Tuning a nanobody against a Ravarandavirus DUF4326 domain-containing protein

The starting design is a 112-residue nanobody that sits on a mostly helical surface of a DUF4326 domain-containing protein from Ravarandavirus. All structures and binding outcomes here are computed, so experiments might tell a different story.

Target sequence: MQPPIIIASQRNLSPLLGYTDVRCDRASVLGNPFELTHESQRPQVCAAYKDYFGRNLVASIFTPGEPVKVGSYGLQIARTFKNPTPQQFVAELNRLYDLALSGVKLRLLCWCKPLPCHVDTIQEYLLFSIGYKVEIAPCQIKLF

Starting nanobody: EVQLVESGGGLVQAGGSLRLSCVASGITGNLVGMAWYRQPPGNERDWVATIDGEYTEYADSVKGRFTVSRDNAKNTLYLQMNSLEPEDTATYYCWDERRDIWGQGTLVTVSS

Predicted structure:
Amino acid sequence: MQPPIIIASQRNLSPLLGYTDVRCDRASVLGNPFELTHESQRPQVCAAYKDYFGRNLVASIFTPGEPVKVGSYGLQIARTFKNPTPQQFVAELNRLYDLALSGVKLRLLCWCKPLPCHVDTIQEYLLFSIGYKVEIAPCQIKLF
Amino acid sequence: EVQLVESGGGLVQAGGSLRLSCVASGITGNLVGMAWYRQPPGNERDWVATIDGEYTEYADSVKGRFTVSRDNAKNTLYLQMNSLEPEDTATYYCWDERRDIWGQGTLVTVSS
């Protein structure tokens, strides 16, 4: 059984039958605000995105019209960052959730794979949300 | 057809503890964006705590005393309330954000 949600890099992307492609780069409201200026920053950028992600989830309840402030992470902010409100951010997550729950298989697109990236956070959240379990089986070491 | 039912409320002395439960039925997937609200007698509903995936947040008035959690196998949301104060007296409600569904509430009375 194929995983309901996978990640692929847009670099040399090939068609994949049975999956719907979803952009999660900066063309999306889910795009990573934090620019990776040195490879050594990758863990910090991924951690910052995870915190930013969680802040959008919670802020959508109290401060839905105010974008989450990204300046406090000490990282360079990409010029193409859309700066969404928490409601805009969560609305896109809900759209993806509804698709996945209905049985549509998603391929989330980034530019960074196979290296860790912000889309790992998005995938983990969506898989959890739909109740997908990564079973402890010898042949399931990776979701791909 | 999703329903939320709170339980675990009651009378407790100041400094005491209670654990509230919110059982969801009729859902597909996991409990995801869920919150606890409370309505003190004669007042508006106030936000208490939110849990969404692994992310939690608390109102300043309960931070450090209350803990929200969930048990996905039981479709149950919990609110552990410690060091209760008379100001915590309220009817406590759980809320499912995605479905905009409220439970009927459970009353907590904290006596001094």

Numbering runs sequentially along each chain, without an antibody scheme. In CDR1, T28 touches target L101, N30 hydrogen-bonds to the backbone of target F128 and S129, and V32 rests on target Y125 and S129. In CDR2, D52 hydrogen-bonds to target Y125, E54 forms a salt bridge with target K50, and Y55 lies along the helix carrying that lysine. In CDR3, W95 and E97 meet target I61, while R98 reaches target N94, Y97 and Y125. The framework adds W47 against target F62, and R70 and N72 against target F128.

The first candidate changes the binder's E to D at position 57 and R to E at position 98, and ranks far worse than the start. E57 originally touches target V58, and R98 hydrogen-bonds to target N94 and Y125. The variant has no reliable placement, so its contacts are unknown. The shorter side chain, the reversed charge or both could be responsible.

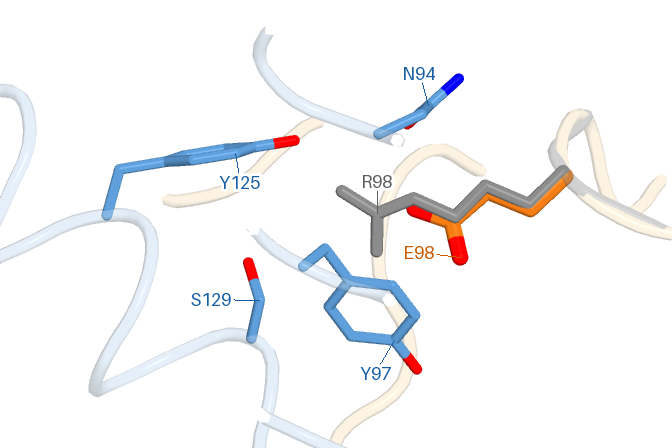
R to E at position 98, overlaid on the earlier pose, with the old side chain gray, the new one orange and target N94, Y97, Y125 and S129 blue. Dashes in these pictures mark polar contacts in a single prediction; the description keeps to bonds found in a majority of the models.

Changing G to Y at position 29 scores below the start. This CDR1 glycine only grazes target L101, S129, I130 and G131. The tyrosine version cannot be positioned with confidence; perhaps the loop lacks room for a ring or needs glycine's flexibility.

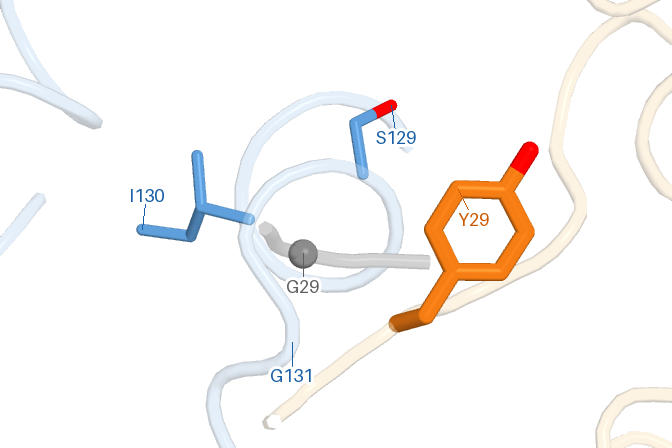
G to Y at position 29, beside target S129, I130 and G131.

With V to F at position 32, computed binding goes down. Valine fits against target Y125 and S129, and phenylalanine may be too large there, though the model gives no dependable pose to check.

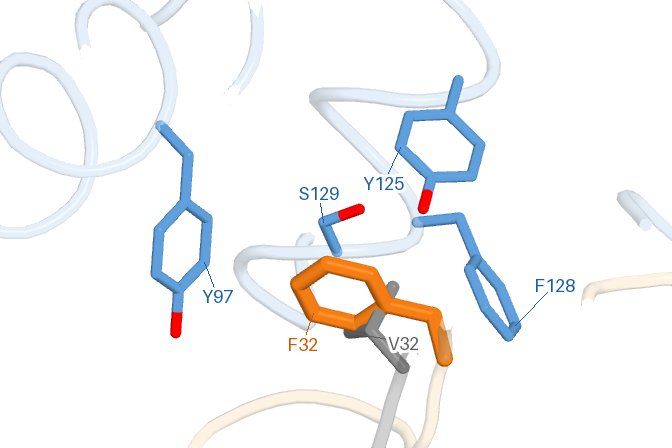
V to F at position 32, with target Y97, Y125, F128 and S129.

R to I at position 98 is predicted to impair binding severely. Isoleucine cannot make arginine's side-chain hydrogen bonds to target N94 and Y125, and the binder's placement becomes uncertain.

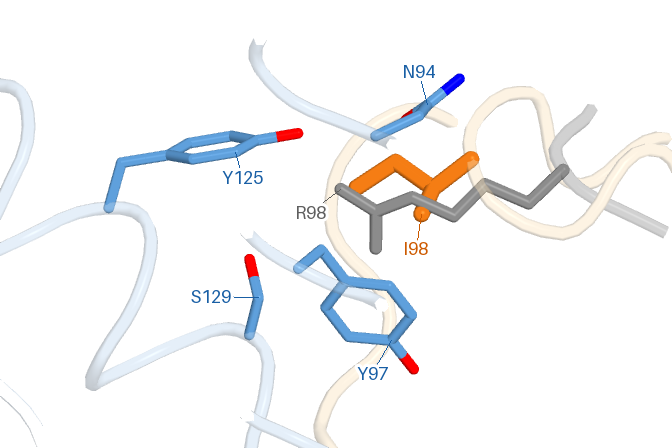
R to I at position 98, near target N94, Y97 and Y125.

R to V at position 98 ranks far worse than the start, again without a trustworthy pose. Since acidic and hydrophobic replacements both fare poorly, the site probably favors arginine's combination of reach, charge and hydrogen-bond donors.

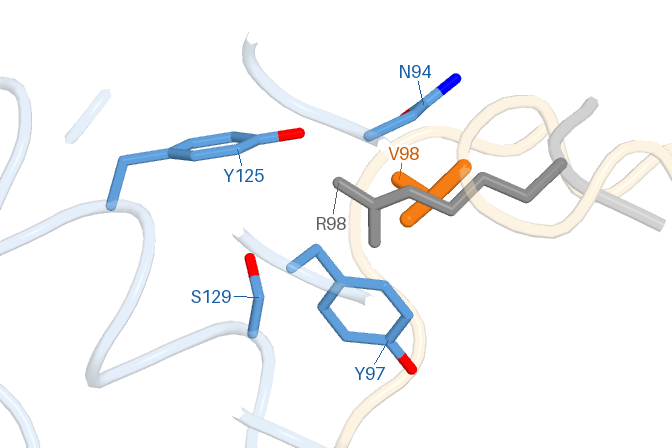
R to V at position 98, near target N94, Y97 and Y125.

D to R at position 52 is predicted to diminish binding. Aspartate nestles against target L57 and Y125, hydrogen-bonding to the tyrosine. The new contacts are unresolved, but a long, positive side chain may be hard to accommodate there.

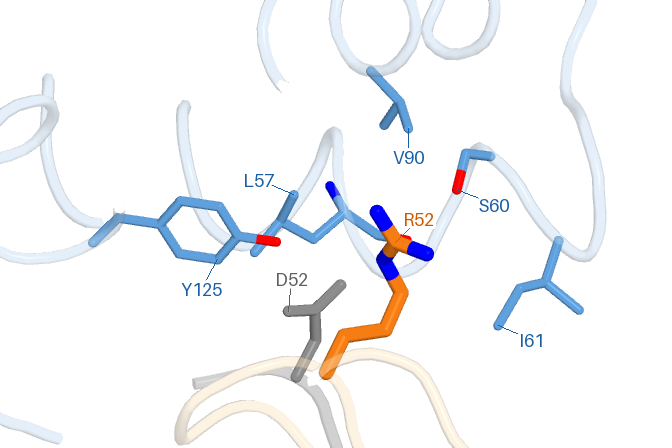
D to R at position 52, with target L57, S60, I61 and Y125.

A candidate with V to P at position 32 scores below the start. No clear pose shows whether the contacts with target Y125 and S129 survive. Proline restricts the backbone and could reshape CDR1.

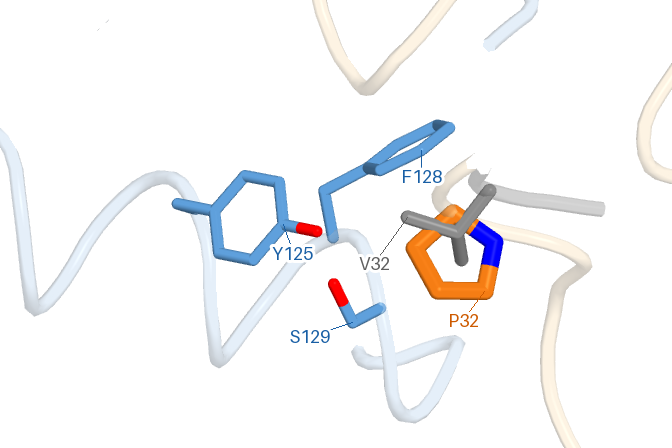
V to P at position 32, beside target Y125, F128 and S129.

Pairing G to L at position 29 with V to G at position 32 sends computed binding sharply down. One adds bulk near target S129 and I130, and the other removes the side chain resting on target Y125. The pose is uncertain, and the two effects cannot be separated.

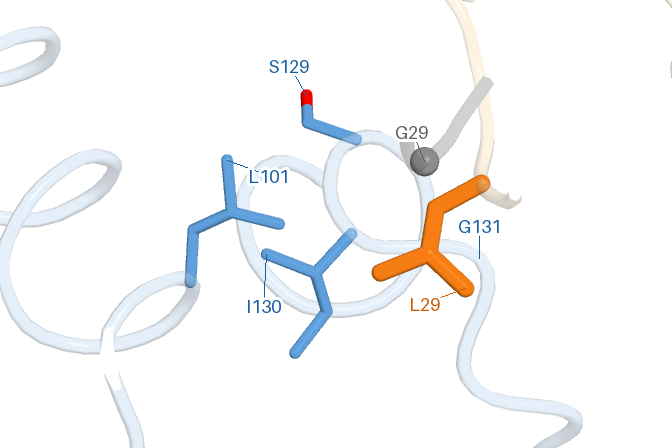
G to L at position 29, with target L101, S129, I130 and G131.

Y to I at position 55 together with W to L at position 95 ranks far worse, leaving the start as the running best. Y55 covers target K50, F53, G54 and L57, while W95 leans on target I61. Smaller aliphatic groups may cover these surfaces poorly, but no reliable complex emerges and neither change is tested alone.

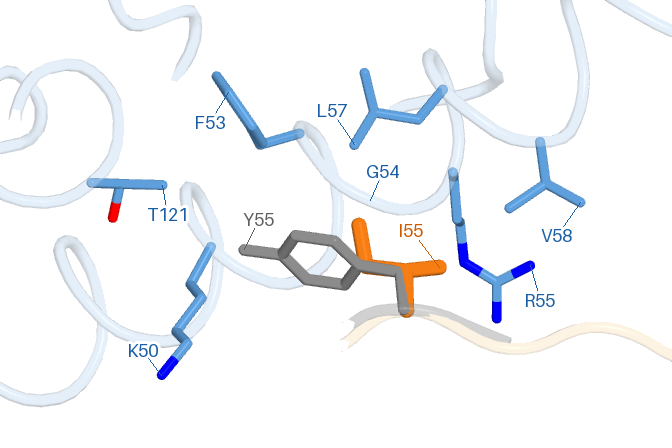
Y to I at position 55, overlaid on the earlier pose near target K50, F53, G54 and L57.

Y to F at position 55 together with E to F at position 97 ranks far better, and both changes enter the running best. F55 keeps the tyrosine's contacts. F97 gives up a hydrogen bond to target S60 but stays against target I61, a hydrophobic neighbor that plausibly suits a ring better than a carboxylate. V32 also gains contact with target F128, and R98 settles against target Y125. The credit belongs to the pair.

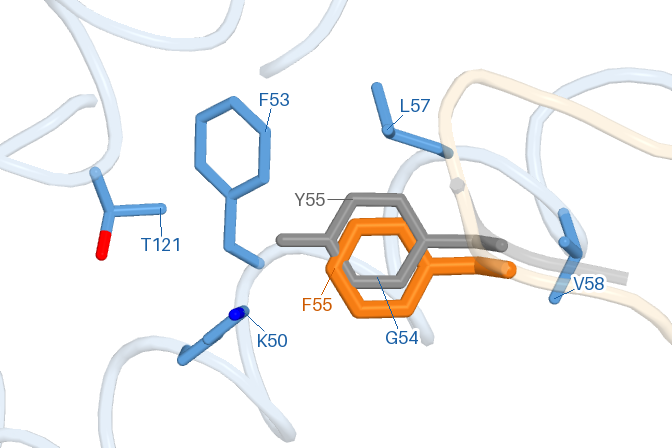
Y to F at position 55, with target K50, F53, G54 and L57.

F to N at position 97 scores below the new running best. Asparagine still touches target I61, and binder E57 picks up target F62, but R98 loses its packing against target Y125. A small polar group is probably a poorer partner for the target's isoleucine.

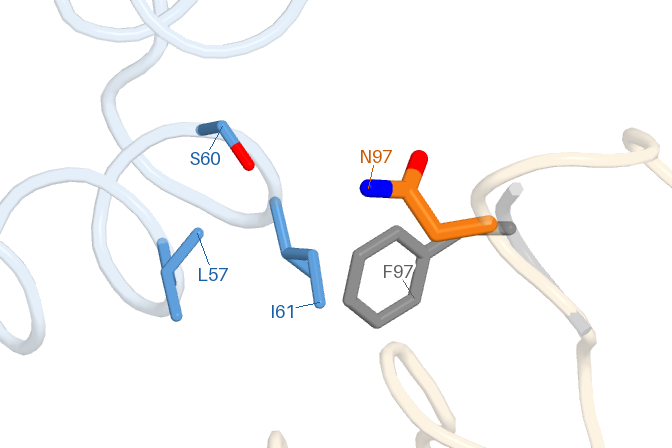
F to N at position 97, beside target L57, S60 and I61.

V to D at position 32 is predicted to diminish binding greatly. Valine now lies against target Y125, F128 and S129, where burying a charge is likely costly. The aspartate variant cannot be placed reliably.

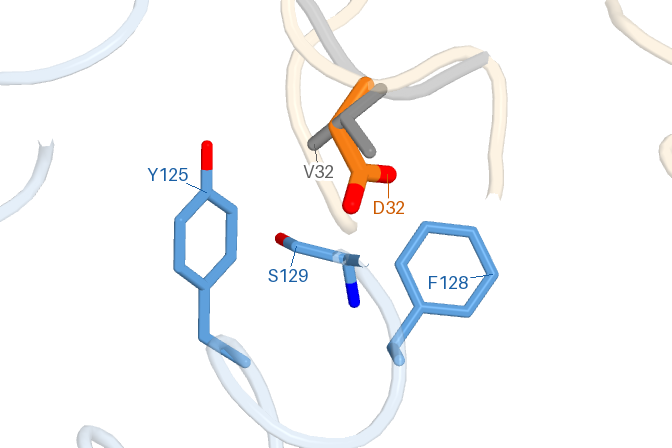
V to D at position 32, overlaid on the earlier pose near target Y125, F128 and S129.

D to N at position 52 is predicted to boost binding and is carried forward. Asparagine keeps the contacts with target L57 and Y125, including the hydrogen bond, and adds a bond to the backbone of target L57. Its amide can donate a hydrogen where aspartate cannot, which may explain the gain even though R98 packs less against target Y125.

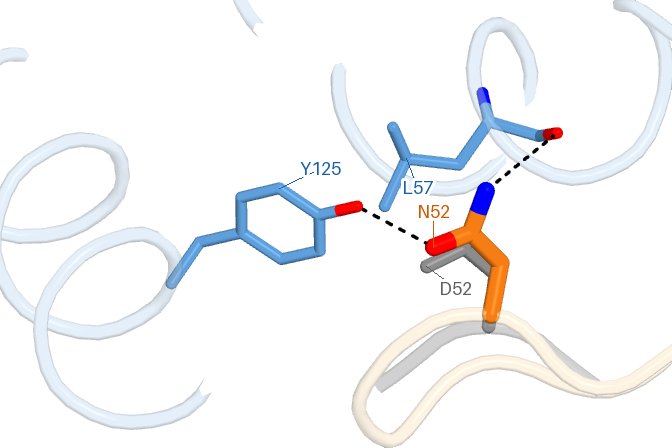
D to N at position 52, with target L57 and Y125.

With N to P at position 52, computed binding goes far down. Proline retains only the packing against target L57, losing that backbone hydrogen bond and all contact with target Y125. Gains elsewhere, N30 against target F128 and a hydrogen bond from R99 to target Y97, apparently do not compensate.

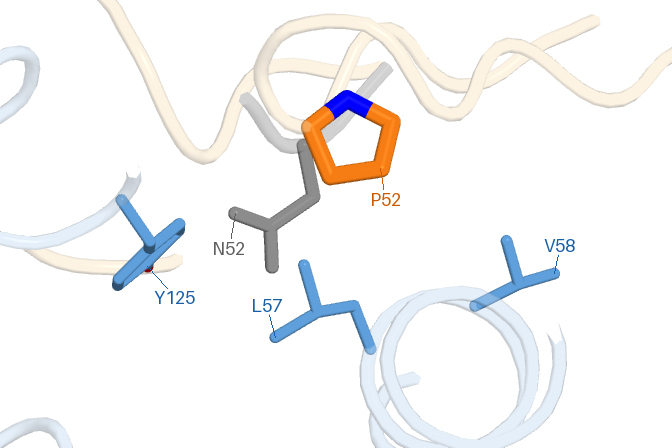
N to P at position 52, near target L57, V58 and Y125.

Combining G to W at position 53 with F to Y at position 55 ranks about level with the running best, which stays as it is. Glycine hardly reaches target Y125 and F128, whereas tryptophan spreads across them and target K50, F53, L57, T121 and E124. Y55 hydrogen-bonds to the backbone of target K50 but no longer packs against that residue or target F53. Binder N52 loses target Y125, W47 replaces T50 against target I61, and E54 comes near the like-charged target E124. Gains and losses may cancel.

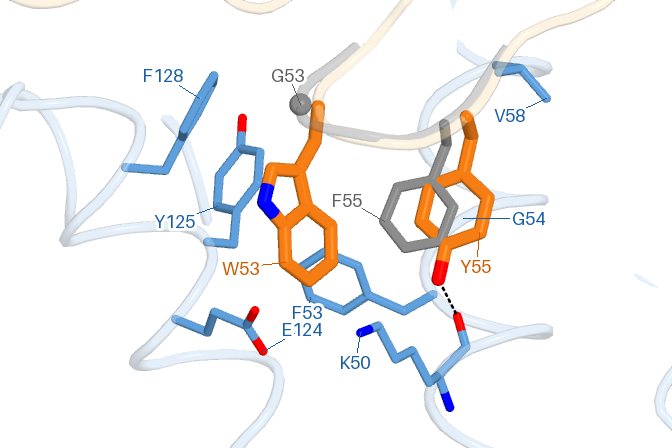
G to W at position 53 and F to Y at position 55, with target K50, F53, E124, Y125 and F128.

F to Y at position 97 ranks worse than the running best. The tyrosine stays on target I61 and hydrogen-bonds to the backbone of target L57, while N52 loses its bond to that backbone and R98 its bond to target N94. The added hydroxyl may compete with N52 for a partner.

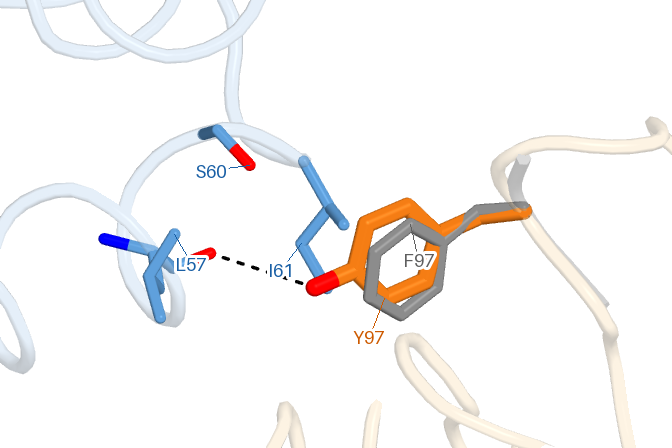
F to Y at position 97, beside target L57, S60 and I61.

G to W at position 53, this time alone, is predicted to improve binding and is kept. The ring again bridges the target helix bearing K50, F53 and L57 and the one bearing T121, E124, Y125 and F128. That coverage seems to outweigh N52 losing target Y125, T50 losing target I61, and E54 approaching target E124. The comparison suggests that tyrosine at position 55 offset this benefit in the paired candidate.

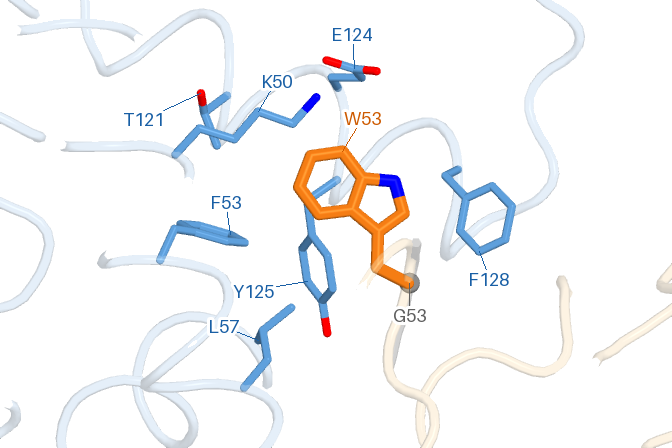
G to W at position 53, among target K50, F53, L57, T121, E124, Y125 and F128.

The best design overall carries N52, W53, F55 and F97. It ranks far better than the start, and its interface is predicted with confidence.

Final nanobody: EVQLVESGGGLVQAGGSLRLSCVASGITGNLVGMAWYRQPPGNERDWVATINWEFTEYADSVKGRFTVSRDNAKNTLYLQMNSLEPEDTATYYCWDFRRDIWGQGTLVTVSS

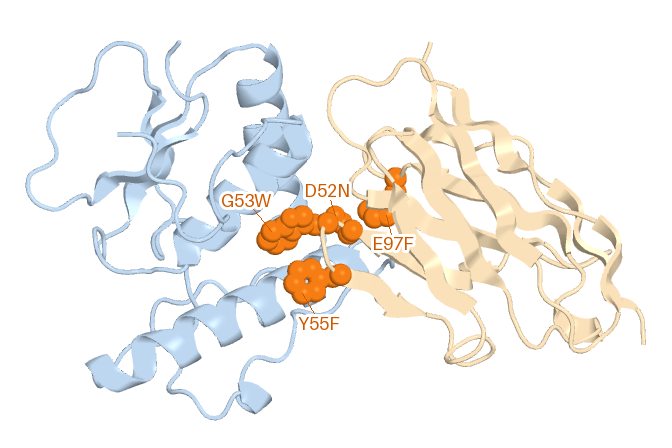
The final complex, with the target pale blue, the binder pale orange and the side chains changed from the start as orange spheres.

For this target, the predictions favor aromatic coverage of the helices and the adjoining loop: tryptophan at binder position 53 between target L57 and Y125, phenylalanine at 55 against target K50 and G54, and phenylalanine at 97 joining W95 on target I61. Position 52 does best with a small neutral amide that can hydrogen-bond to the backbone of target L57. They also favor keeping glycine at 29, valine at 32 against target Y125, F128 and S129, and arginine at 98, which in the final model rests on target N94 and Y97 without its original hydrogen bonds.

The predictions argue against bulk at binder position 29, an aromatic ring, acid or proline at 32, arginine or proline at 52, and shorter replacements at 98. Hydroxyls on the rings at 55 and 97 also appear unhelpful: each can form a new hydrogen bond, but other contacts are lost along with it.